# Mutating an antibody Fv against a Pseudomonas OST-HTH/LOTUS domain protein

The target is an OST-HTH/LOTUS domain-containing protein from an unclassified Pseudomonas.

Target sequence, possibly a single domain of the protein: MCCCLREAETKLAEGGWTRLEASIRWIGGTYPEQTPKRYGCSSWRHVLHESRQFEIRKFQADNERTAVWYRSKVS

Starting Fv, numbered sequentially along each chain: VH: QVQLQQSGAELVRAGSSVKMSCKASGYTFTEAYYNWVKQRPGQGLEWIGYIIPEDDQTSYNEKFKGKTTLTVDRSSSTAYMQLRSLTSEDAAVYFCAREPLYVSSSSSEILNSWGQGTTLTVSS VL: DIQMTQTTSSLSASLGDRVTISCRASQDIDGDLNWYQQKPDGTVKLLIYYASKLYSGVPSRFSGSGSGTDYSLTISNLEHEDIATYFCQQDFDGPLTFGGGTKLEIK

This is the structural model for those sequences.
């Protein structure tokens, strides 16, 4: 379902948040068959939103460019 | 329904500063990004940056660092943009645009509400 | 920064026509592409988000498609109210960036 996004989170998180662009690259290299289309979506950001299992926030981390970040909701 | 009402047109001398406003109504002011976008005549749109009223977190396009300061007044539900050291290159229409910070079951994180724009003219 | 290119700066068509406006990103943006309409009076509103999702209240004759670096907006059955400039915009990475716009005129 959203397993690859959660696995990318465990591999790539920085201060509890995961950069979406880095997650997408990691998923594409690790699980090339996992695409947004498989979840009825047009982008991984769309998948994050539709899953309702993640928080999404834009911010600029220490001396970096603005990016889209996500993290799992605590249930 | 969210409405963004921007301040009126400005005519300002080169070298001075200007501060324009964007008043929000019809939605929770603090749970959004308030983006600012520049449009010069006959040209496209250029993103300046945003501010989040909840915690005053800002992000700036590198091109506009030093030129712009984004602030908010939570008591009046108003976002502000100040431009300093004005030149003819700053003459443009400036839009504020709102993007939800937290996604509800029926919302998406996109620039879904735009102000009417504030025209800035710079005189020599 | 991700550059967004709309190679057609203006376009003229007839009522009832179908038009397609193209937008290219300088790198893969994973479908994080939005389309905006700017009317002649300057009013801007969102049409399409996530490349292909129709925003609430937008007529179904508007549609979006594309992936990777290549995206398009299609307007079917053109009406007078469609006279506007159309901008694409990426929200994938770095500063938000917009295409240069495509001005649509109706003969």
């Amino acid at each position: 379902m959203c397993c690859c996004l959660r696995e990318a989170e465990t591999k790539l998180a920085e201060g509890g948040w995961t950069r979406l662009e880095a997650s997408i690259r990691w998923i594409g290299g690790t699980y090339p068959e996992q695409t947004p289309k498989r979840y009825g979506c047009s982008s991984w950001r769309h998948v994050l939103h539709e899953s309702r299992q993640f928080e999404i926030r834009k911010f600029q981390a220490d001396n970096e460019r603005t990016a889209v970040w996500y993290r799992s909701k605590v249930s | 329904q969210v409405q963004l009402q921007q301040s009126g047109a400005e005519l300002v001398r080169a070298g001075s500063s200007v501060k324009m406003s964007c008043k929000a109504s019809g939605y929770t002011f603090t749970e959004a990004y308030y983006n600012w976008v520049k449009q010069r005549p006959g040209q496209g749109l250029e993103w300046i940056g945003y501010i989040i009223p909840e915690d005053d977190q800002t992000s700036y396009n590198e091109k506009f660092k030093g030129k712009t300061t984004l602030t908010v007044d939570r008591s009046s539900s108003t976002a502000y943009m100040q431009l300093r050291s004005l030149t003819s290159e700053d003459a443009a229409v400036y839009f504020c645009a709102r993007e939800p910070l937290y996604v509800s079951s029926s919302s998406s994180e996109i620039l879904n509400s735009w102000g009417q724009g504030t025209t800035l003219t710079v005189s020599s | 920064d991700i550059q967004m290119t709309q190679t057609t700066s203006s376009l003229s068509a007839s009522l009832g026509d179908r038009v397609t406006i193209s937008c290219r990103a300088s790198q893969d943006i994973d479908g994080d592409l939005n389309w905006y309409q700017q009317k002649p009076d300057g009013t801007v509103k969102l049409l399409i988000y996530y490349a292909s999702k129709l925003y609430s209240g937008v007529p179904s004759r508007f549609s979006g498609s594309g992936s990777g670096t290549d995206y398009s907006l299609t307007i079917s059955n053109l009406e007078h109210e469609d006279i506007a400039t159309y901008f694409c915009q990426q929200d994938f990475d770095g500063p938000l960036t917009f295409g240069g716009g495509t001005k649509l005129e109706i003969k």

All the structures and binding changes here are computational predictions, and none has been observed in an experiment.

## CDR-H3 and the neighbouring loops

If we introduce H:E109->R + L:Y50->S, what we see is much looser predicted binding. (H: and L: mark the binder's heavy and light chains; residues without a prefix are the target's.) H:E109, in CDR-H3, has no lasting contact with the target, whereas L:Y50, in CDR-L2, lies against R45 and H46 and hydrogen bonds through its backbone to S42. The variant cannot be placed reliably, but losing that ring and adding positive charge against a basic surface could both hurt. The starting design remains our template, the best design so far and the one we mutate next.

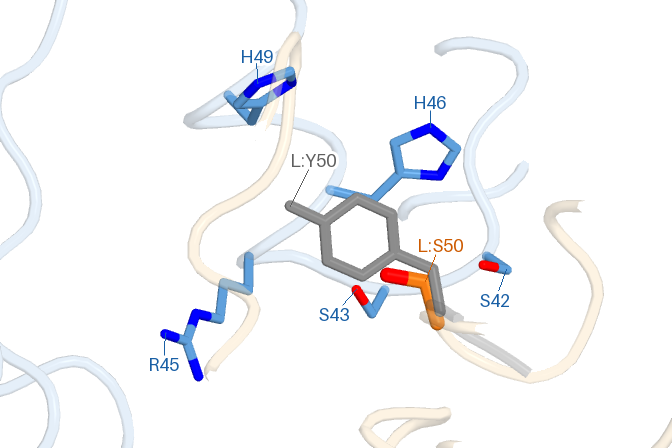
L:Y50->S overlaid on the template's pose, with the old side chain gray, the new one orange, and target S42, R45 and H46 among the residues in blue. Only one of the repeated predictions is pictured each time, with dashes for its possible hydrogen bonds; a bond that most other predictions lack is treated as absent in the text.

H:Y33->R + H:V103->I likely makes the Fv a far looser binder than the template. H:Y33, in CDR-H1, rests on K58 and hydrogen bonds to its backbone, while H:V103, in CDR-H3, leans on H49. The new contacts are uncertain. I suspect the arginine beside a lysine, though the bulkier isoleucine may contribute.

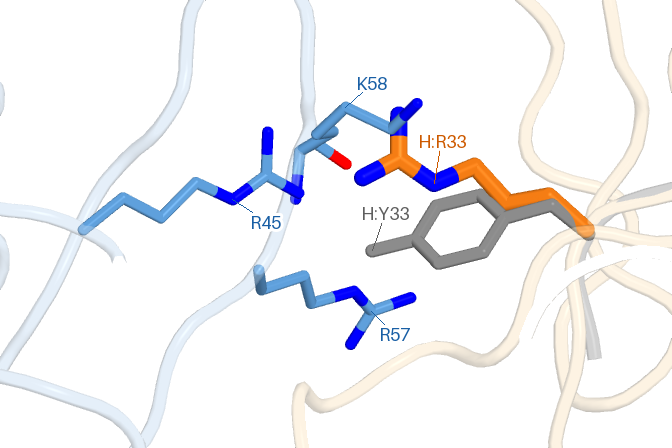
H:Y33->R overlaid on the template's pose, near R45, R57 and K58.

Predicted affinity following H:S107->D + H:S108->D turns out higher. Of these CDR-H3 serines, only H:S108 so much as grazes the target, at H49, and neither aspartate settles into a contact. Elsewhere, H:Q57 gains a hydrogen bond to the K58 backbone. The local contacts don't explain the gain, although extra negative charge could attract the basic surface from a distance. Both aspartates go into the template.

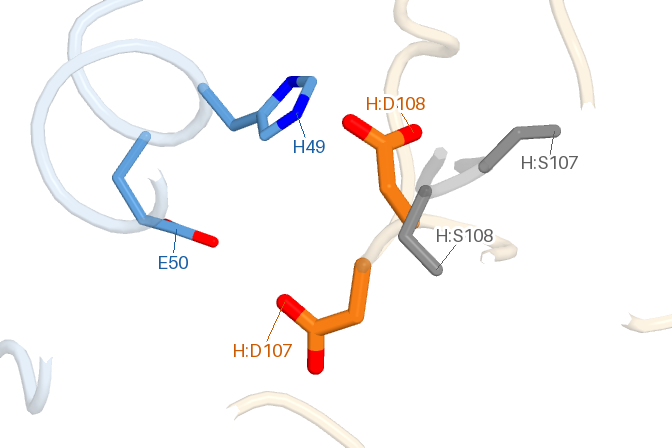
H:S107->D + H:S108->D, shown with H49 and E50.

## Around I24, K58 and T66

So, L:G31->A + L:F92->W versus the template: the variant is predicted to bind much more weakly. L:G31, in CDR-L1, just brushes S42 and S43, and L:F92, in CDR-L3, sits against E21 and I24. An indole may be too large for that spot, but without a trustworthy model of the complex I cannot say which mutation is responsible.

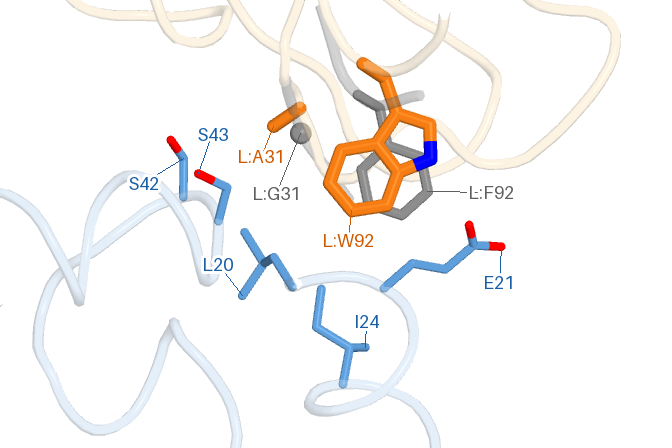
L:G31->A + L:F92->W, shown with E21, I24, S42 and S43.

As a result of H:Y33->Q + H:S59->H, computed affinity decreases sharply. In the template, H:Y33 holds K58, and H:S59, in CDR-H2, hydrogen bonds to T66. The variant has no well-defined binding position. Glutamine presumably cannot replace the flat face that tyrosine offers the lysine, and histidine may crowd the serine's site.

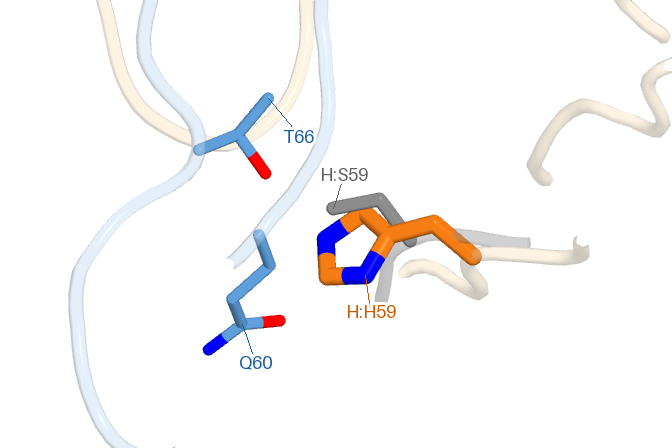
H:S59->H, shown with Q60 and T66.

Our calculations indicate that H:I110->E + L:G94->E strongly disfavors complex formation. H:I110, in CDR-H3, makes no persistent target contact, but L:G94, in CDR-L3, pairs with T66 through a main-chain hydrogen bond. How the variant would dock is unclear. Glycine permits close approaches and unusual backbone angles, so a side chain here may disrupt that pairing; replacing the isoleucine with a charge could also unsettle CDR-H3.

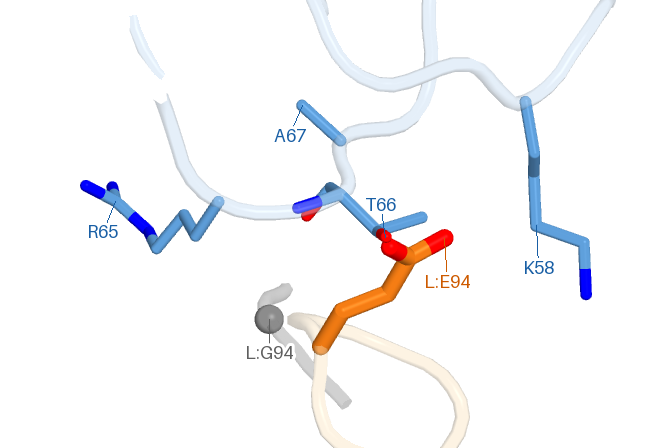
L:G94->E overlaid on the template's pose, near K58, R65 and T66.

If we introduce H:Y102->F + H:S105->T, both in CDR-H3, we see looser binding in the prediction. In this template H:Y102 has no regular partner on the target, and H:S105 only skims R52. Removing a hydroxyl and adding a methyl are small changes, and with the variant's placement uncertain, the contacts leave the loss unexplained.

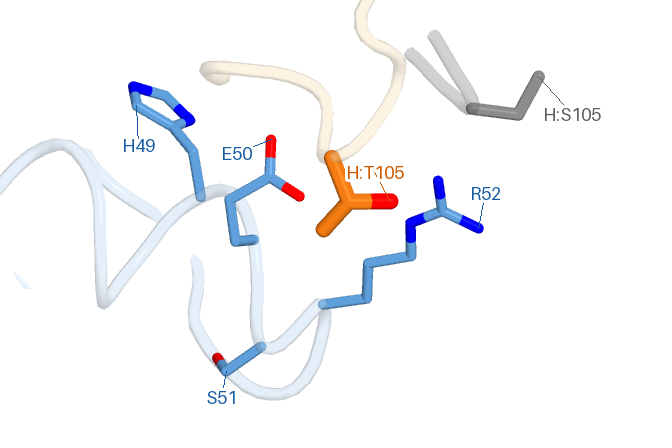
H:S105->T overlaid on the template's pose, near H49, E50 and R52.

H:Y33->F + L:D32->V likely gives a much looser binder than the template. Phenylalanine keeps the ring that lies on K58 but lacks the hydroxyl for bonding to its backbone. L:D32, in CDR-L1, hydrogen bonds to S43 and rests against R45, and valine offers neither an acceptor nor a charge. No dependable complex emerges, so I can only infer that one or both polar groups matter.

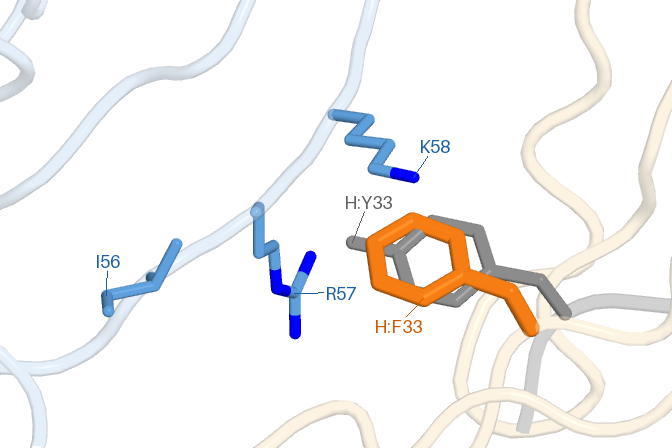
H:Y33->F, shown with I56, R57 and K58.

Modelled affinity following H:Y50->H + L:F92->Y turns out higher. In CDR-H2, the histidine does what the tyrosine did, lying against K58 and hydrogen bonding to its backbone, while L:Y92 keeps the packing against E21 and I24. The differences lie elsewhere: framework H:W47 now meets T66, H:S59 trades its hydrogen bond to T66 for one to the Q60 backbone, and the H:Y60 backbone bonds to Q60. H:Q57 loses its bond to the K58 backbone. Perhaps the smaller histidine lets the heavy chain settle differently, but neither mutation is tested alone. Both are carried forward.

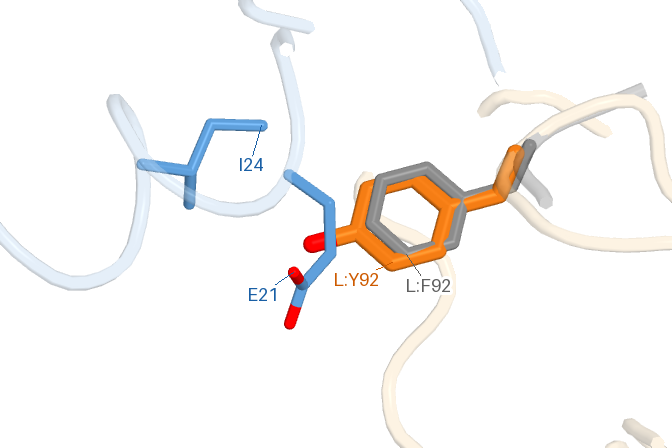
L:F92->Y, shown with E21 and I24.

## The target from S42 to R52

So, H:Y33->D + L:Y50->P versus the new template: we expect the variant to bind far more weakly. Aspartate removes the ring and hydroxyl that engage K58. Proline replaces a tyrosine that here covers R45 and H46 and hydrogen bonds to H49 and, through its backbone, to S42. The resulting geometry is unresolved, but both aromatic surfaces are gone, and proline may also distort CDR-L2.

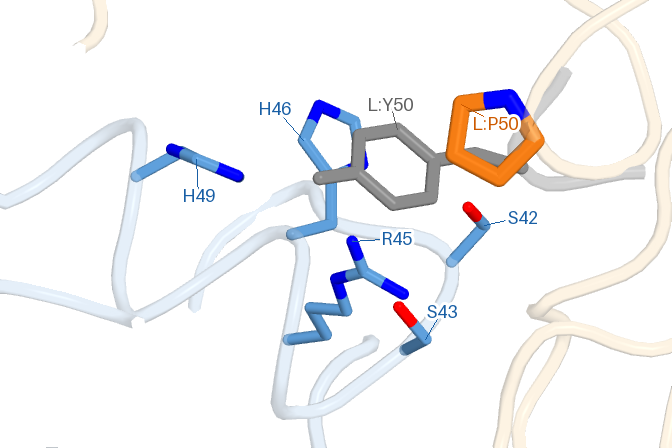
L:Y50->P overlaid on the template's pose, near S42, R45, H46 and H49.

As a result of L:G31->N + L:D32->E, predicted affinity increases. Where glycine hardly reached the target, L:N31 lies against S42 and hydrogen bonds to its backbone. L:E32 keeps the aspartate's hydrogen bond to S43 and packing with R45, and adds packing with S43 and a salt bridge to R45, plausibly because its extra methylene extends the carboxylate's reach. These gains seem to outweigh L:Y50 losing its contacts with S42 and R45. The pair joins the template.

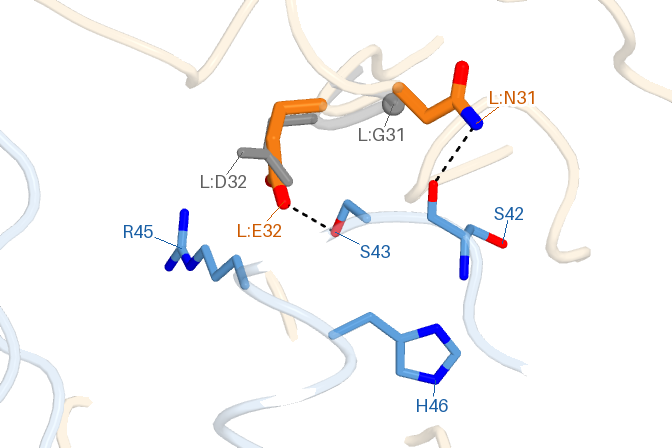
L:G31->N + L:D32->E, shown with S42, S43, R45 and H46.

Our calculations indicate that H:S105->L + L:G94->S heavily disfavors the complex. By now H:S105 sits against E50 and hydrogen bonds to R52, a charged setting poorly suited to leucine. Even a serine in place of L:G94 might disturb the main-chain bond to T66. Both ideas are tentative, because the variant finds no convincing orientation on the target.

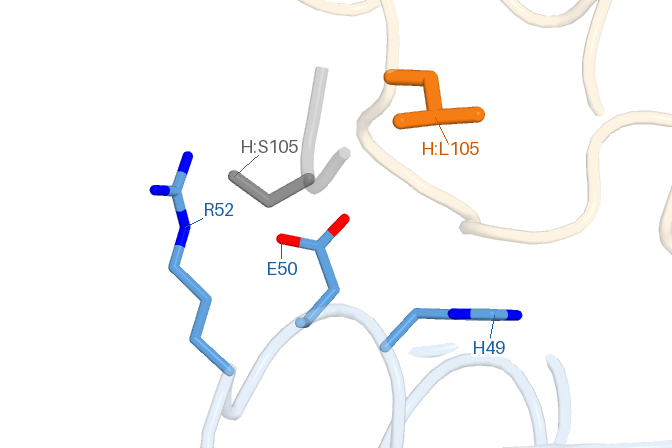
H:S105->L overlaid on the template's pose, near H49, E50 and R52.

## CDR-H2 and the light-chain loops

If we introduce H:H50->L + L:Y92->T, the modelled binding is much looser. Leucine still lies against K58, but its side chain cannot make the histidine's hydrogen bond to the backbone. Threonine gives up the ring's contact with E21 and I24 and merely grazes V68. Either loss could account for the drop.

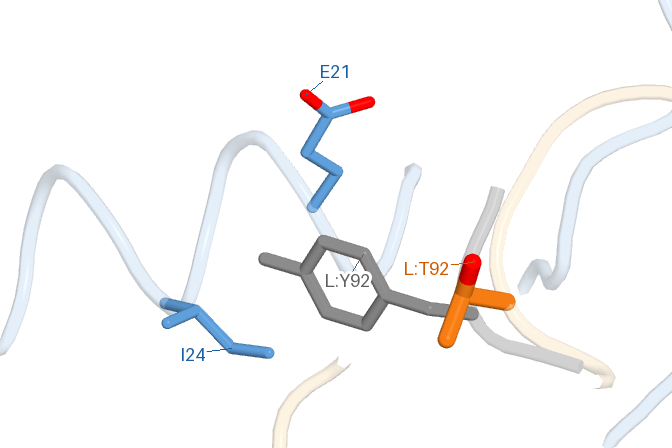
L:Y92->T, shown with E21 and I24.

H:Q57->A + L:G94->E likely leaves the Fv a far looser binder than the template. H:Q57, in CDR-H2, hydrogen bonds to R57 and leans on F59, which alanine is probably too short to reach, though the variant's structure is too uncertain to tell. Each variant that replaces L:G94 has fared badly, which suggests its backbone pairing with T66 is sensitive, but a second mutation is always present.

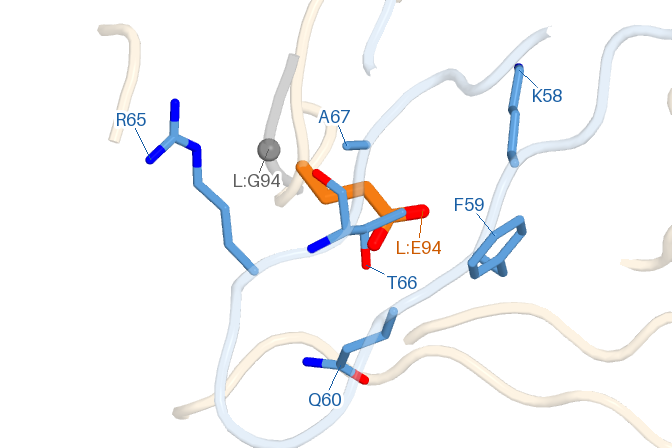
L:G94->E overlaid on the template's pose, near K58, Q60, R65 and T66.

Computed affinity following H:E54->K + L:E32->D turns out lower. H:E54, in CDR-H2, forms a salt bridge with R57 in the template, while the lysine finds no stable partner. Going back to L:D32 preserves the hydrogen bond to S43 but loses the R45 salt bridge and the packing with S43 and R45. This fits the idea that these arginines favor carboxylates long enough to reach them.

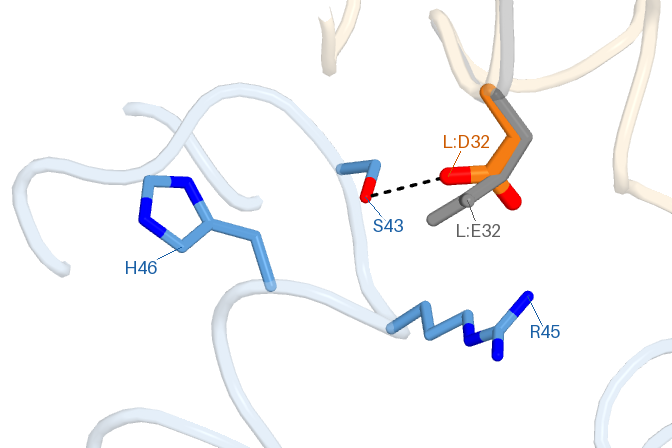
L:E32->D, shown with S43, R45 and H46.

So, H:Q57->V + L:D30->Y versus the template: the variant binds much more weakly in the calculation. Valine loses the glutamine's contacts with R57 and F59. In CDR-L1, L:D30 fits against I24 and S43 and hydrogen bonds to the W44 backbone at the start of a helix, a classic place for a carboxylate. Tyrosine retains only the I24 contact, and L:E32 also loses its packing with S43.

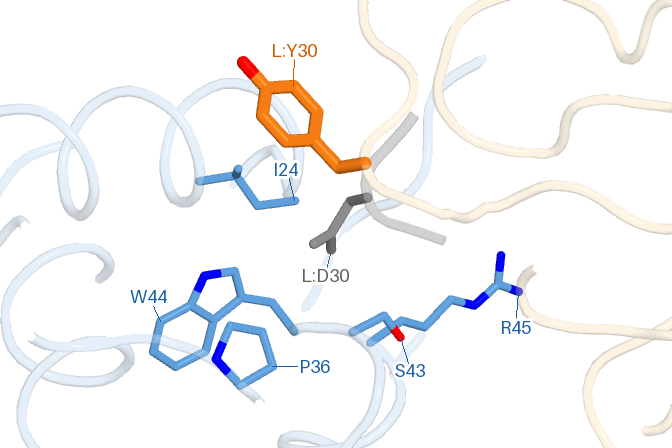
L:D30->Y, shown with I24, P36, S43 and W44.

## Around R65, H46 and R45

As a result of L:Y50->F + L:D93->A, predicted affinity decreases steeply. Phenylalanine rests on H46 as the tyrosine does. In CDR-L3, L:D93 forms a salt bridge with R65 while lying against the like-charged E21; alanine only brushes E64, R65 and T66, and H:W47 comes away from T66. The contacts suggest that the salt bridge is worth more than relief of the repulsion, although the lost hydroxyl cannot be excluded.

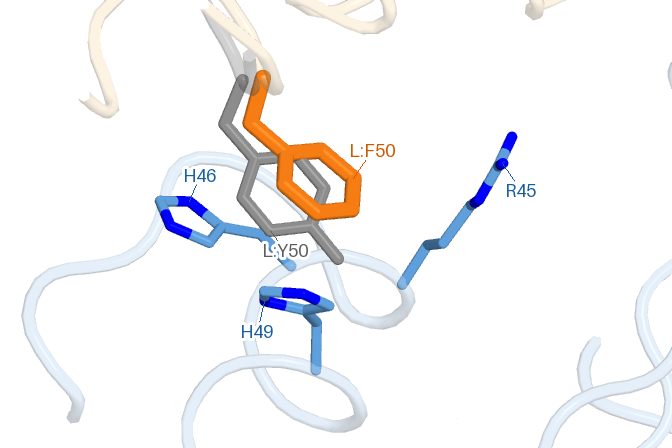
L:Y50->F near R45, H46 and H49, with the template overlaid on the variant's pose.

Our calculations indicate that H:E54->W + H:E99->W greatly disfavors complex formation. H:E54 pairs with R57, and H:E99, in CDR-H3, bridges R45 and K58. There is no reliable picture of the new interface, but tryptophan cannot form these salt bridges, and its bulk probably makes matters worse.

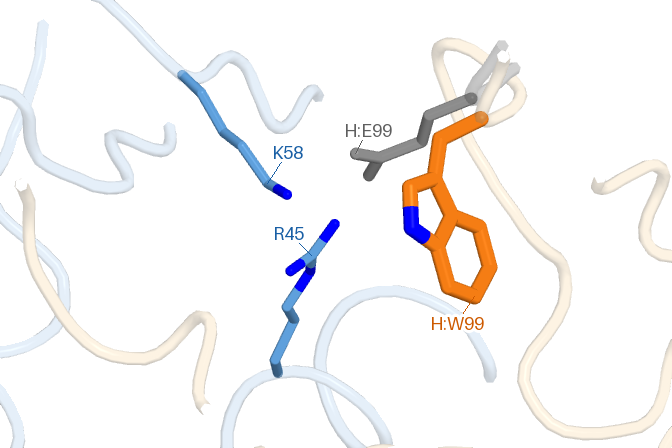
H:E99->W overlaid on the template's pose, near R45 and K58.

## The whole interface

The best design carries H:Y50->H + H:S107->D + H:S108->D + L:G31->N + L:D32->E + L:F92->Y. It is predicted to bind far better than the starting Fv, and its interface is modelled with confidence.

Final sequence: VH: QVQLQQSGAELVRAGSSVKMSCKASGYTFTEAYYNWVKQRPGQGLEWIGHIIPEDDQTSYNEKFKGKTTLTVDRSSSTAYMQLRSLTSEDAAVYFCAREPLYVSSSDDEILNSWGQGTTLTVSS VL: DIQMTQTTSSLSASLGDRVTISCRASQDIDNELNWYQQKPDGTVKLLIYYASKLYSGVPSRFSGSGSGTDYSLTISNLEHEDIATYFCQQDYDGPLTFGGGTKLEIK

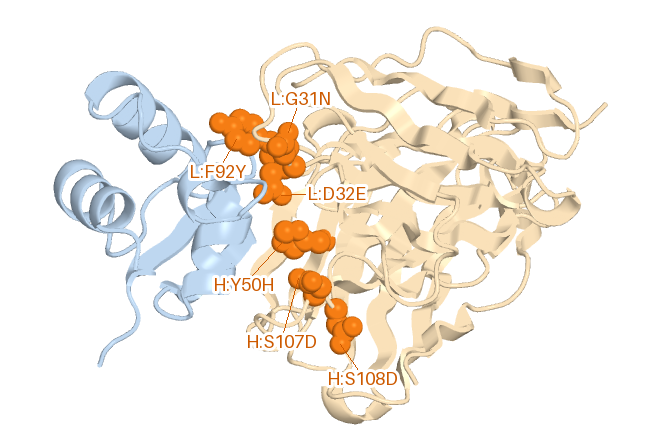
The final complex, with the target pale blue, the binder pale orange and the side chains that differ from the start as orange spheres.

The predictions favor an acidic binder for this basic surface: H:E54 and H:D55 for R57, H:E99 and L:D91 for R45 and K58, L:E32 for R45, and L:D93 for R65. They also favor side chains that hydrogen bond to exposed target backbone, namely the polar rings of H:Y33 and H:H50 at K58, the small H:S59 at Q60, and L:D30 and L:N31 at W44 and S42. Around these, the preferred design has tyrosines at L:92 against E21 and I24 and at L:50 against H46, a long polar side chain at H:57, serine at H:105, and glycine at L:94 beside T66.

Because the mutations come in pairs, each single-position preference is an inference. Taken together, the predictions argue against swapping acids for basic or hydrophobic residues, stripping rings or hydrogen-bonding groups from the contacts, and adding bulk at L:G94 or H:S105. They favor modest changes that keep the existing chemistry while adding polar reach or negative charge.